# Shaping an antibody Fv against a phage SAVED domain protein

Target sequence: MTQTPPTVYVVQENPRINYTPAEKFGIVKFLTADEYSPSQHSIRNKRILEDVIRGLANFDPDRDYIVLSGNPIVMSFAFSLVLQRKGYLKALWYQSMDRDYVEVSFNPRTVLDLAD

Starting Fv: VH: EVKLHQSGAELVNPGASVKISCKAPGYSLTVYAMEWVKQRPGHGLEWIGEIIHGWDYRNYNEKFKDKATFTADTSSNTAYMQLSSLTSDDSAVYYCAKGDLLYWGQGTTVTVSS VL: DIELTQSPSSMYASLGERVTITCKASQDVKYEVNWFQQKPGKSPKTLIYHARYLADGVPSRFSGSGSGQDYSLIISSLEFEDMGIYYCLQNFYRPPTFGGGTKLELK

Co-folded model of the target and the binder:
Amino acid sequence: MTQTPPTVYVVQENPRINYTPAEKFGIVKFLTADEYSPSQHSIRNKRILEDVIRGLANFDPDRDYIVLSGNPIVMSFAFSLVLQRKGYLKALWYQSMDRDYVEVSFNPRTVLDLAD
Amino acid sequence: EVKLHQSGAELVNPGASVKISCKAPGYSLTVYAMEWVKQRPGHGLEWIGEIIHGWDYRNYNEKFKDKATFTADTSSNTAYMQLSSLTSDDSAVYYCAKGDLLYWGQGTTVTVSS
Amino acid sequence: DIELTQSPSSMYASLGERVTITCKASQDVKYEVNWFQQKPGKSPKTLIYHARYLADGVPSRFSGSGSGQDYSLIISSLEFEDMGIYYCLQNFYRPPTFGGGTKLELK
């Protein structure tokens, strides 16, 4: 019996995206539904980044996934936080041709082993 | 599985401070969050805030930002919450919790004498 | 802050009865609802997380459902040890907030 099922983190929810194909990898969890503003000093931006911090506080790099989507600034922030755990993470990359997600490992030693 | 163990009950005078400990063996306080919750009899539960020590990150509920202070000692794997300027409204049971409020300590009762 | 309205605030039920407790959030909380049980003098025990997933060690008679603003905890066949207070919480918006509780008593 699995003690804790995997979590699939969608850092920023886009309500126009169907995340159902990601559910086969685990429980889909959204960290923020708000849009990151171009203004660097926005109160909204600070709240968004704090939501990401709190939402990823229990991320387990051996179990969990991050979906590759959303604002590049917010995604880069999220990657920076979770890579502090073990220096690697697993991501899910949407393939529009297949309408499905594939797993991608972010680890220098294994990134070059992707043969596709 | 991580077991959270909190310090024992406290009886304190108004205006004093108290420091509650939460030991979390096997749970890295450097990179994972510890959360704190207040429960008063008949008043329900209120989230006080959280700490991720290695990220130098502390987030307090606005209601508690002038009341509570979070620290941690990674060598003993112990989180702490200090409550200052105690009043009778601070008499409550205080919990530490982890895993997005999934796993809870046994609670620490603080009683502020009048 | 997100307001959670729990219903009923208290109830009596018989052994073997199906019990449903509801939790309505003031906004869509994206399935980030947990249910926990608290017995007198004891710490909270999580039953359900992420609206519908059963926590480890929790009997299968407990289940959860819901989406958006409306969530439910279901006990399919009440047992004696199920007496206590049940709470929902939402953990999508900060600060996390709690329902007012539902006291469940044997009829």
């Amino acid at each position: 019996m699995t003690q804790t099922p995997p979590t699939v983190y969608v850092v920023q929810e886009n309500p126009r995206i169907n995340y159902t194909p990601a559910e086969k990898f685990g429980i889909v969890k959204f960290l923020t539904a708000d849009e990151y503003s171009p203004s660097q000093h926005s109160i909204r931006n600070k709240r968004i980044l704090e939501d990401v911090i709190r939402g990823l506080a229990n991320f387990d790099p051996d179990r969990d996934y991050i979906v590759l989507s959303g604002n590049p600034i917010v995604m880069s922030f999220a990657f920076s936080l979770v890579l502090q755990r073990k220096g690697y993470l697993k991501a899910l990359w949407y393939q529009s041709m297949d309408r499905d997600y594939v797993e991608v490992s972010f680890n220098p030693r294994t990134v070059l082993d992707l043969a596709d | 599985e991580v077991k959270l163990h909190q310090s024992g009950a406290e009886l304190v005078n108004p205006g004093a401070s108290v420091k509650i400990s939460c030991k979390a063996p096997g749970y890295s306080l450097t990179v994972y969050a510890m959360e704190w919750v207040k429960q008063r009899p008949g008043h329900g539960l209120e989230w006080i805030g959280e700490i991720i020590h290695g990220w130098d990150y502390r987030n307090y509920n606005e209601k508690f930002k002038d009341k509570a202070t979070f620290t941690a000692d990674t060598s003993s794997n112990t989180a702490y919450m200090q409550l200052s300027s105690l009043t009778s409204d601070d008499s409550a049971v205080y919990y530490c919790a982890k895993g997005d409020l999934l796993y809870w300590g046994q609670g620490t009762t603080v009683t502020v004498s009048s | 802050d997100i307001e959670l309205t729990q219903s009923p605030s208290s109830m009596y039920a018989s052994l073997g009865e199906r019990v449903t407790i509801t939790c309505k959030a003031s906004q869509d909380v994206k399935y980030e609802v947990n249910w926990f049980q608290q017995k007198p003098g004891k710490s909270p025990k999580t039953l359900i997380y992420h609206a519908r997933y059963l926590a480890d060690g929790v009997p299968s008679r407990f289940s959860g459902s819901g989406s958006g603003q409306d969530y439910s905890l279901i006990i399919s066949s009440l047992e004696f040890e199920d007496m206590g207070i049940y709470y929902c919480l939402q953990n999508f918006y900060r600060p996390p907030t709690f329902g007012g509780g539902t006291k469940l008593e044997l009829k």

The target is a SMODS-associated and fused to various effectors (SAVED) domain-containing protein from unclassified Caudoviricetes. Nothing here is measured: every structure and outcome is a prediction. Binder residues are labelled HC (heavy chain) or LC (light chain) and numbered sequentially along each chain.

The site combines a helical face, including target I53, R54, A57, L81 and R85, with a strand and loop running from target I27 to A33. At the start, the HC covers the helices, while the LC lies mainly along the strand. Each variant is built on the best design so far and compared with it.

## The LC framework and the HC loops

The LC Y49H variant's predicted grip on the target is far looser than that of the starting design. This framework tyrosine rests against target P5 and I27, and with histidine the binder cannot be placed reliably. A smaller, more polar ring probably covers this nonpolar patch poorly. Tyrosine stays.

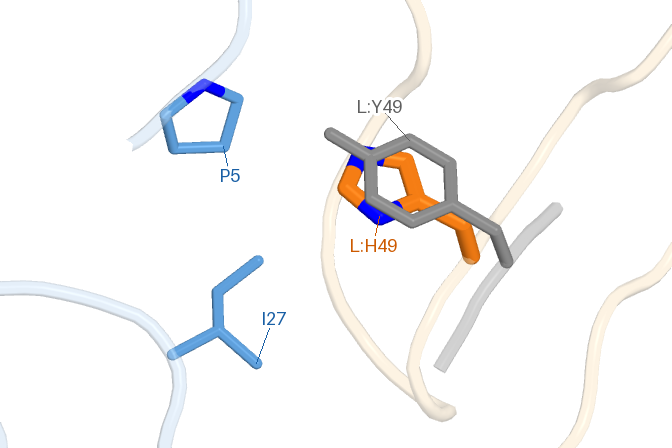
LC Y49H beside target P5 and I27, with the old side chain gray, the new one orange and target residues blue. Each close-up shows one of several predicted models, with close polar atoms joined by dashes; the text counts only contacts that most of the models share.

In summary, HC M34I is a neutral change in the prediction. Neither side chain at this CDR-H1 position keeps in contact with the target, so exchanging one hydrophobic shape for another offers the interface little. Methionine is retained.

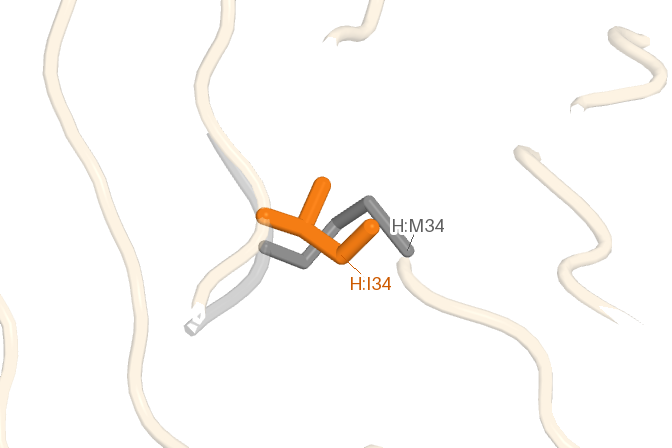
HC M34I, with no target residue near enough to draw.

For HC A33L with HC G99N, predicted binding improves over the best design so far. In CDR-H1, alanine only grazes target A57, while leucine also reaches target R54. In CDR-H3, asparagine brushes target N58 much as glycine does. Elsewhere, HC Y57 settles against target E50 and LC H50 against target K29, although HC D100 loses its hydrogen bond to target N58. The added bulk may adjust how the loops sit, but neither substitution can be credited alone. Both are carried forward.

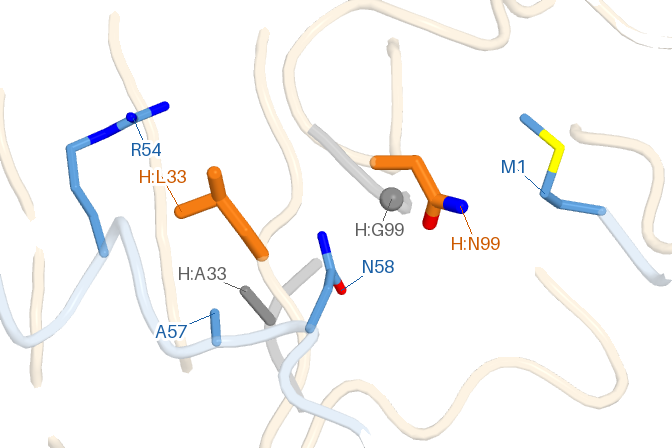
HC A33L and HC G99N with target M1, R54, A57 and N58.

When HC S28T, HC I52V, HC H53L and LC P96A are modeled together, the complex is stabilized. Only HC position 52 touches the target steadily, meeting A57 as either isoleucine or valine. The gains are nearby: HC V31 now leans on target R85, and HC W55 spreads onto target L56 and A57, while HC Y32 leaves target N58. Closer hydrophobic seating on the helices is a plausible explanation. All four substitutions are kept.

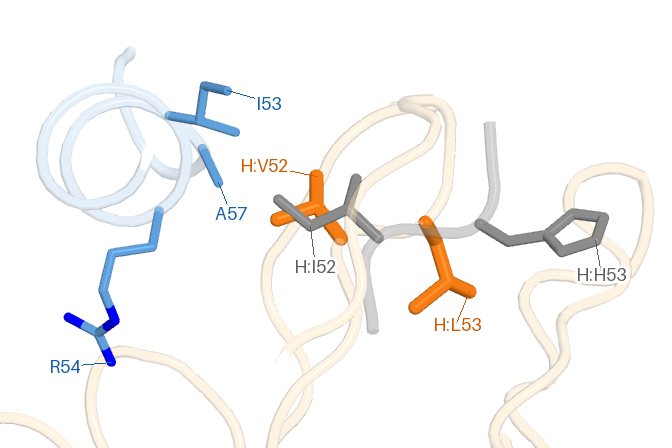
HC I52V and HC H53L near target I53, R54 and A57.

## Along the target strand and its neighbors

With LC R52K installed, the Fv is predicted to be an equivalent binder. The CDR-L2 arginine forms a salt bridge with target E23, whereas lysine makes no lasting contact. That bridge seems to be worth little, as is common when water competes for the charges. Arginine stays.

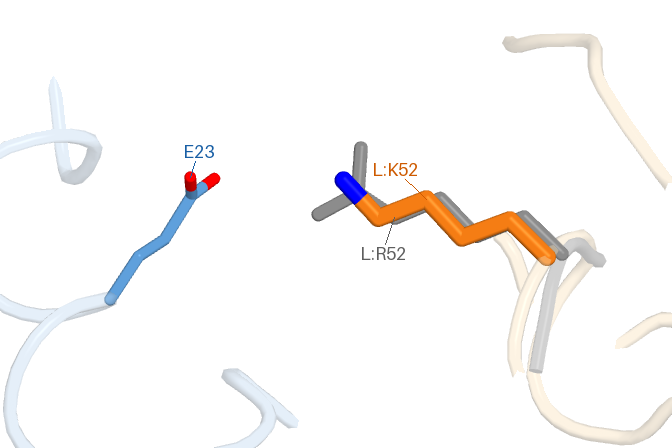
LC R52K and target E23.

With LC E32D, the binder is expected to hold the target about as before. The CDR-L1 glutamate lies against target K29, and aspartate, one methylene shorter, hardly reaches it. This contact appears dispensable, but shortening brings no gain and is not adopted.

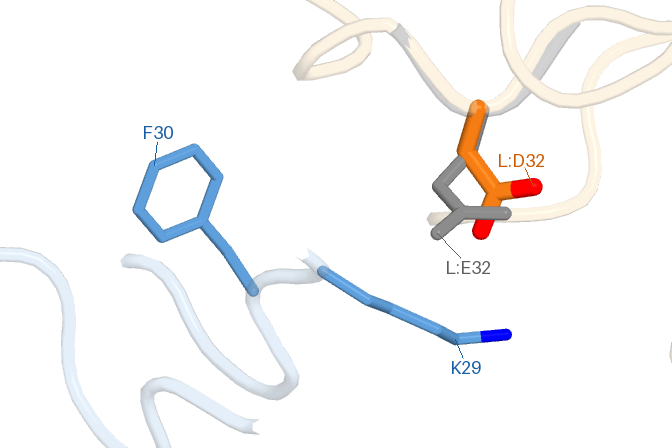
LC E32D beside target K29 and F30.

The variant combining HC D100N and LC H50Y has a far looser predicted grip. HC D100 now bridges to target K29 and R54, while uncharged asparagine only skims target R54 and N58. At LC position 50, tyrosine preserves the packing with target I27 and K29 but lacks histidine's hydrogen bond to the target V28 backbone. Other contacts shift too, and new bonds from HC W55 to target Q84 and LC E32 to target K29 do not compensate. Either substitution could be responsible, and both are dropped.

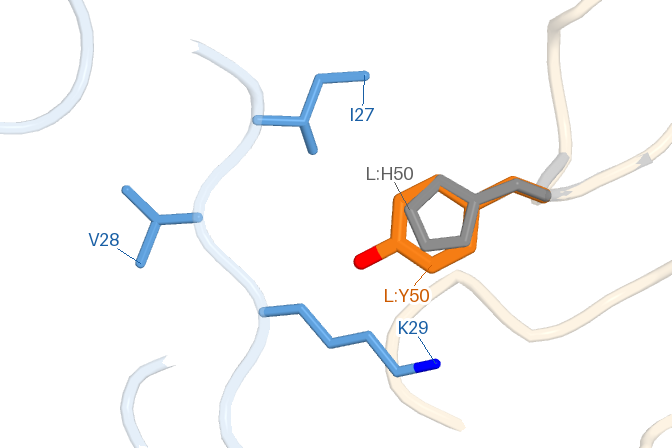
LC H50Y with target I27, V28 and K29, the old binder laid onto the new pose.

Taken together, LC Y49W and LC F92L amount to a large predicted setback. Beforehand, the tyrosine covers target I27, and the CDR-L3 phenylalanine spans target F30, L31 and T32. Afterward, no dependable binding arrangement emerges. Tryptophan may be too bulky, or leucine may cover too little of the loop. Neither is kept.

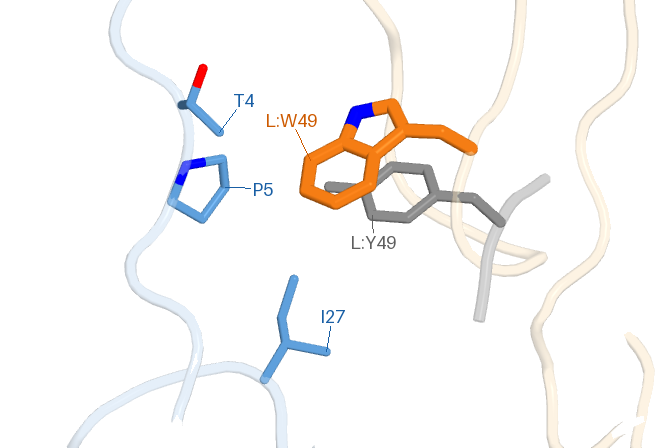
LC Y49W near target T4, P5 and I27.

## Around target R54 and I27

For HC L29S, HC L33A, HC D100E and LC Y53R, computed binding deteriorates sharply. HC position 29 has no steady contact in either form. Alanine gives up the packing that HC L33 now makes with target R54, and glutamate at HC position 100 keeps the bridge to target K29 but loses the one to R54. The new LC arginine still lies on target I27, while LC R52 parts from target E23 and LC F92 from target L31. Weaker enclosure of target R54 may contribute, though no cause is isolated. The set is discarded.

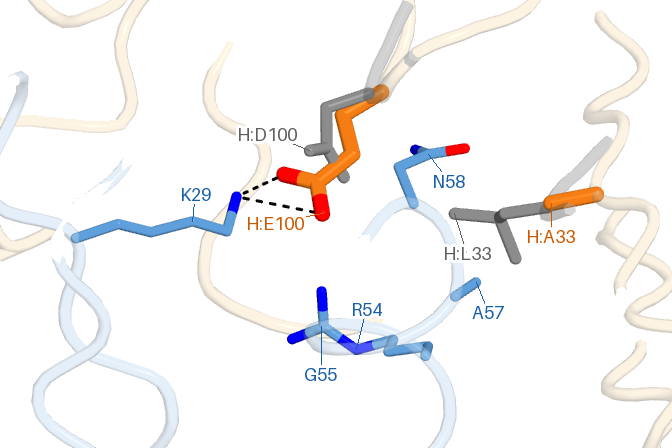
HC D100E and HC L33A with target K29, R54, A57 and N58.

When LC E32D and LC R94K are modeled, the complex is strongly destabilized. Aspartate again only grazes target K29, and since it is neutral alone, suspicion falls on the lysine. LC R94, in CDR-L3, lies against target R54 despite their like charges and forms a salt bridge with target D51. Lysine stays near the positive charge but loses the bridge, so it probably suffers the repulsion without the compensation. Neither substitution is adopted.

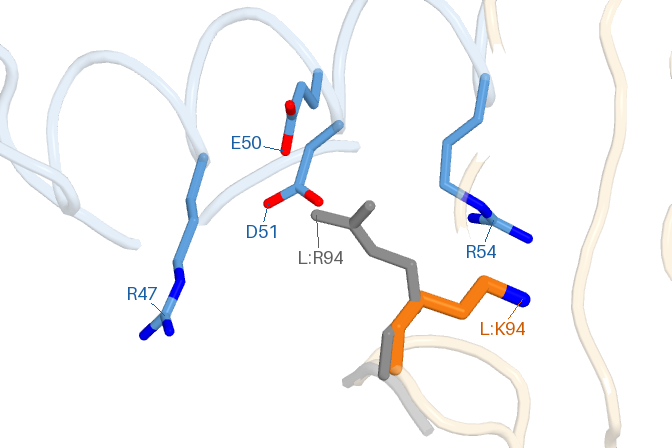
LC R94K among target R47, E50, D51 and R54.

With HC N99H and LC Y53R installed, the Fv is predicted to be a far inferior binder. The asparagine lightly touches target N58 and the tyrosine rests on target I27, but the variant's placement is too uncertain for contacts to explain the loss. LC Y53R again accompanies a large decline, again with other changes present. The pair is set aside.

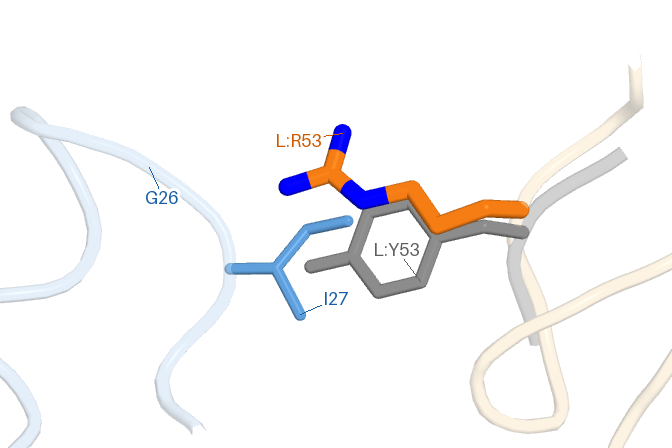
LC Y53R beside target G26 and I27.

With HC V52M and LC R94A, the binder is expected to bind much less avidly. Methionine, though longer than valine, makes only glancing contact with target A57. Alanine removes the like charge beside target R54, but also the packing there and the bridge to target D51. HC V31 and HC Y57 lose contacts too, while HC Y32 and HC L33 gain some. This fits a useful role for LC R94, although methionine may share the blame. Both substitutions are rejected.

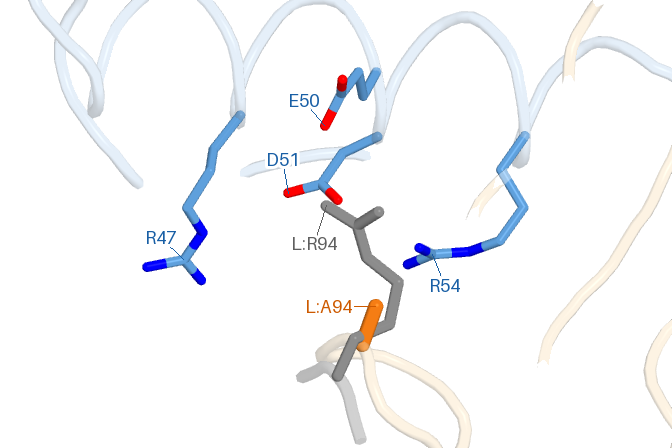
LC R94A among target R47, E50, D51 and R54.

The LC Y53V variant's modeled grip is about as tight as before. Valine still meets target I27, suggesting that a small hydrophobic side chain can do the ring's job. Elsewhere, HC Y57 gains a hydrogen bond to target R54, and LC R52 loses its bridge to target E23. Tyrosine remains.

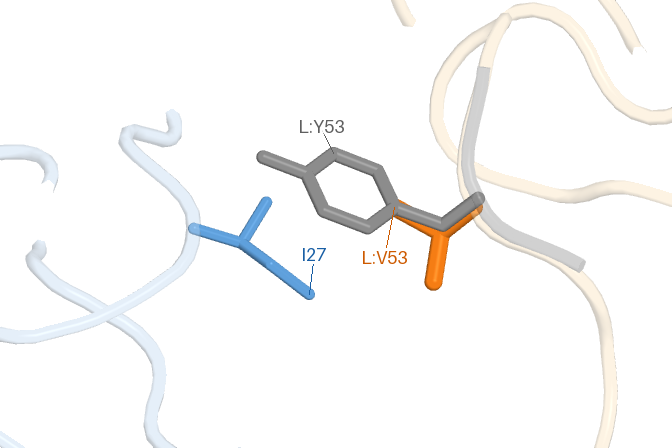
LC Y53V and target I27.

Overall, HC Y27K with HC D100G is a neutral change in the prediction. HC Y27 no longer has its initial hydrogen bond to target N58, and lysine finds no partner either. Glycine gives up the bridges to target K29 and R54, while HC Y57 gains a hydrogen bond to target R54. The aspartate therefore seems replaceable, at least in this pairing, which cautions against blaming the earlier declines on its lost bridges alone. Neither change is kept.

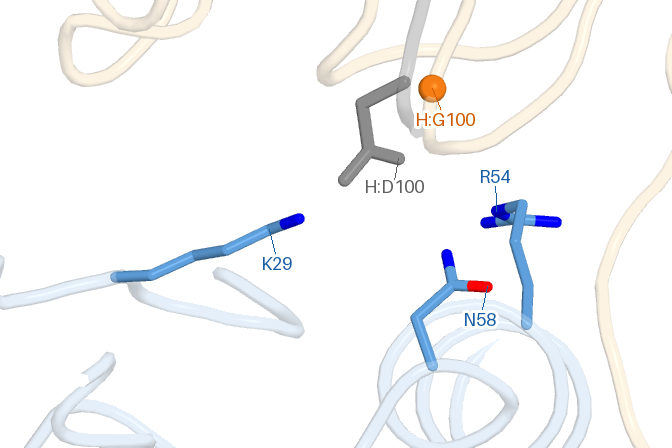
HC D100G with target K29, R54 and N58.

## The helical face and the target F30 region

For HC L29S alone, predicted binding improves over the best design so far. Leucine at this CDR-H1 position makes no steady target contact, whereas serine hydrogen-bonds to target R85. A small polar residue plausibly suits the arginine, a good hydrogen bond donor. The same substitution made no such bond in the earlier combination, showing how companions can hide a useful change. Serine is carried forward.

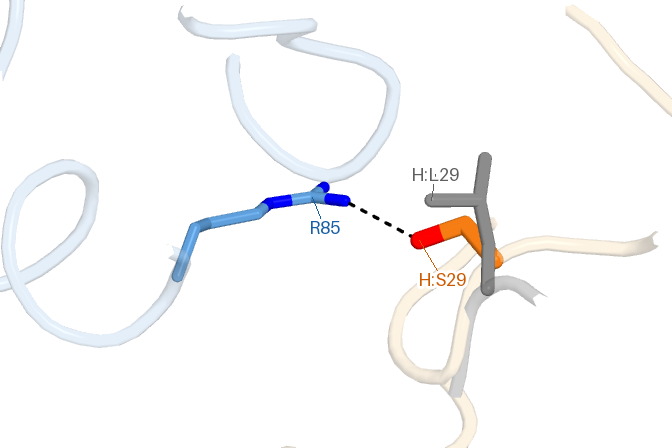
HC L29S and target R85.

When HC V31L, HC L33F, HC E35Y and LC Y53F are modeled, the complex is greatly destabilized. In the best design so far, HC V31 sits against target A57 and R85, with a backbone hydrogen bond to the latter. HC L33 lies along target R54, HC E35 pairs with its charge, and LC Y53 covers target I27. The variant has no trustworthy placement. Enlarging the CDR-H1 residues while removing an acid may crowd the helix and weaken the charge match. None is retained.

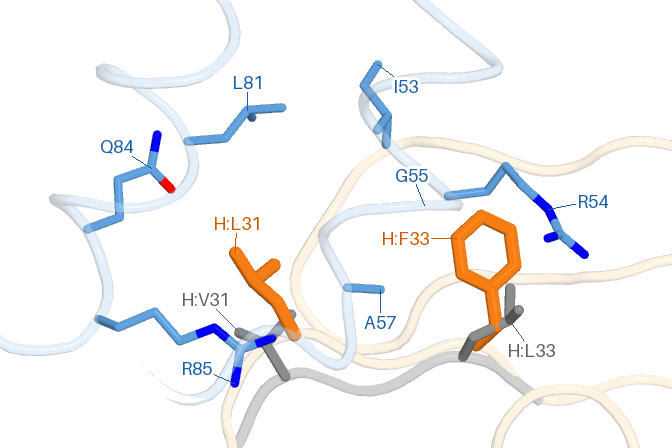
HC V31L and HC L33F near target I53, R54, A57, L81 and R85, with the variant laid onto the earlier design's pose.

With HC Y57H installed, the Fv is computed to be a comparable binder. The CDR-H2 tyrosine lies across target E50, I53 and R54. Histidine keeps the first two, and HC V52 picks up contact with target R54, perhaps making up for the smaller ring. Tyrosine stays.

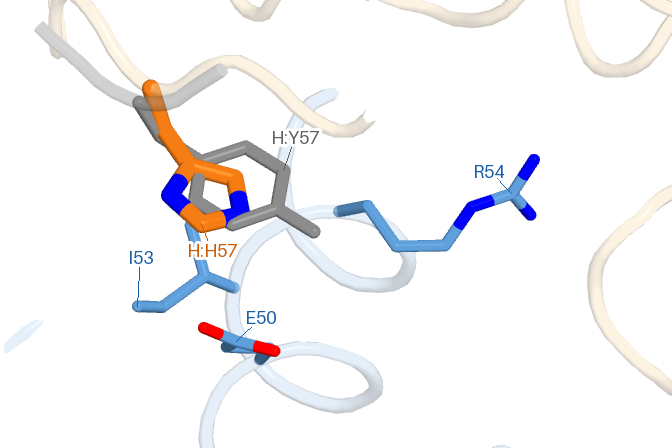
HC Y57H with target E50, I53 and R54.

With HC Y27L, HC E50Y, HC N99H and LC E32Y, the binder is expected to bind less avidly. HC position 27 remains without a steady contact. Tyrosine at HC position 50 still touches target R54 but cannot form glutamate's salt bridge. The histidine gains packing with target T4 and N58, and the LC tyrosine trades target K29 for packing and a backbone hydrogen bond at target F30. HC Y57 and LC R94 gain polar bonds to target E50, while LC F92 loses target L31. The lost charge pairing may outweigh these additions, though the substitutions cannot be separated. The set is not adopted.

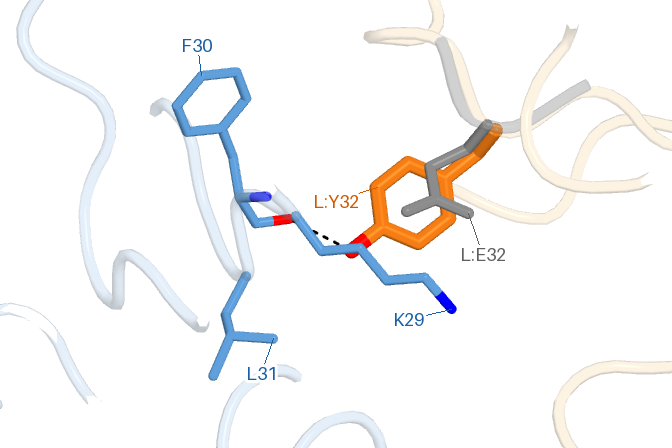
LC E32Y beside target K29, F30 and L31.

## The whole interface

The best design overall carries HC S28T, HC L29S, HC A33L, HC I52V, HC H53L, HC G99N and LC P96A. It is predicted to bind far better than the starting Fv, with a confidently modeled interface.

Final Fv: VH: EVKLHQSGAELVNPGASVKISCKAPGYTSTVYLMEWVKQRPGHGLEWIGEIVLGWDYRNYNEKFKDKATFTADTSSNTAYMQLSSLTSDDSAVYYCAKNDLLYWGQGTTVTVSS VL: DIELTQSPSSMYASLGERVTITCKASQDVKYEVNWFQQKPGKSPKTLIYHARYLADGVPSRFSGSGSGQDYSLIISSLEFEDMGIYYCLQNFYRPATFGGGTKLELK

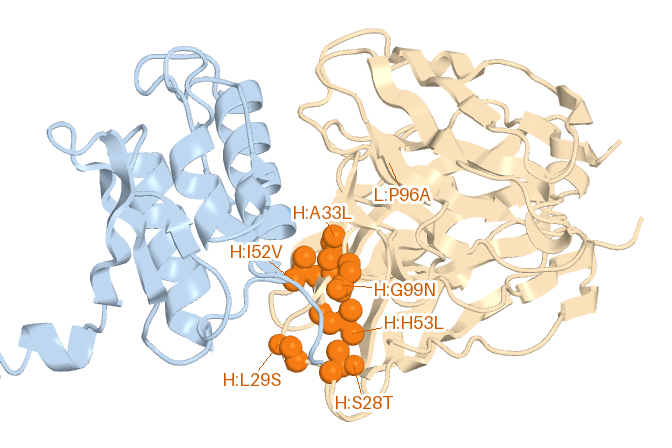
The final complex, with the target pale blue, the binder pale orange and side chains that differ from the start as orange spheres.

On the helices, the predictions favor modest hydrophobic side chains at HC positions 31, 33 and 52, alongside the broad ring of HC W55 over target I53, L56, A57 and L81. Serine at HC position 29, facing target R85, is the only gain traced to a single substitution. The favored design surrounds target R54 with the acids HC E35, HC E50 and HC D100, although the last appears replaceable. It also keeps arginine at LC position 94 to reach target D51.

Along the strand, the predictions favor tyrosine at LC position 49 against target I27. They also support LC H50 at the target V28 backbone and aromatic LC F92 over the adjoining loop, though that evidence comes from combined changes. LC E32D, LC R52K, LC Y53V and HC Y57H are tolerated without benefit.

The predictions argue against replacing LC Y49 or LC R94. Less directly, they disfavor arginine at LC position 53, added bulk across CDR-H1, and trading the glutamates beside target R54 for aromatic rings.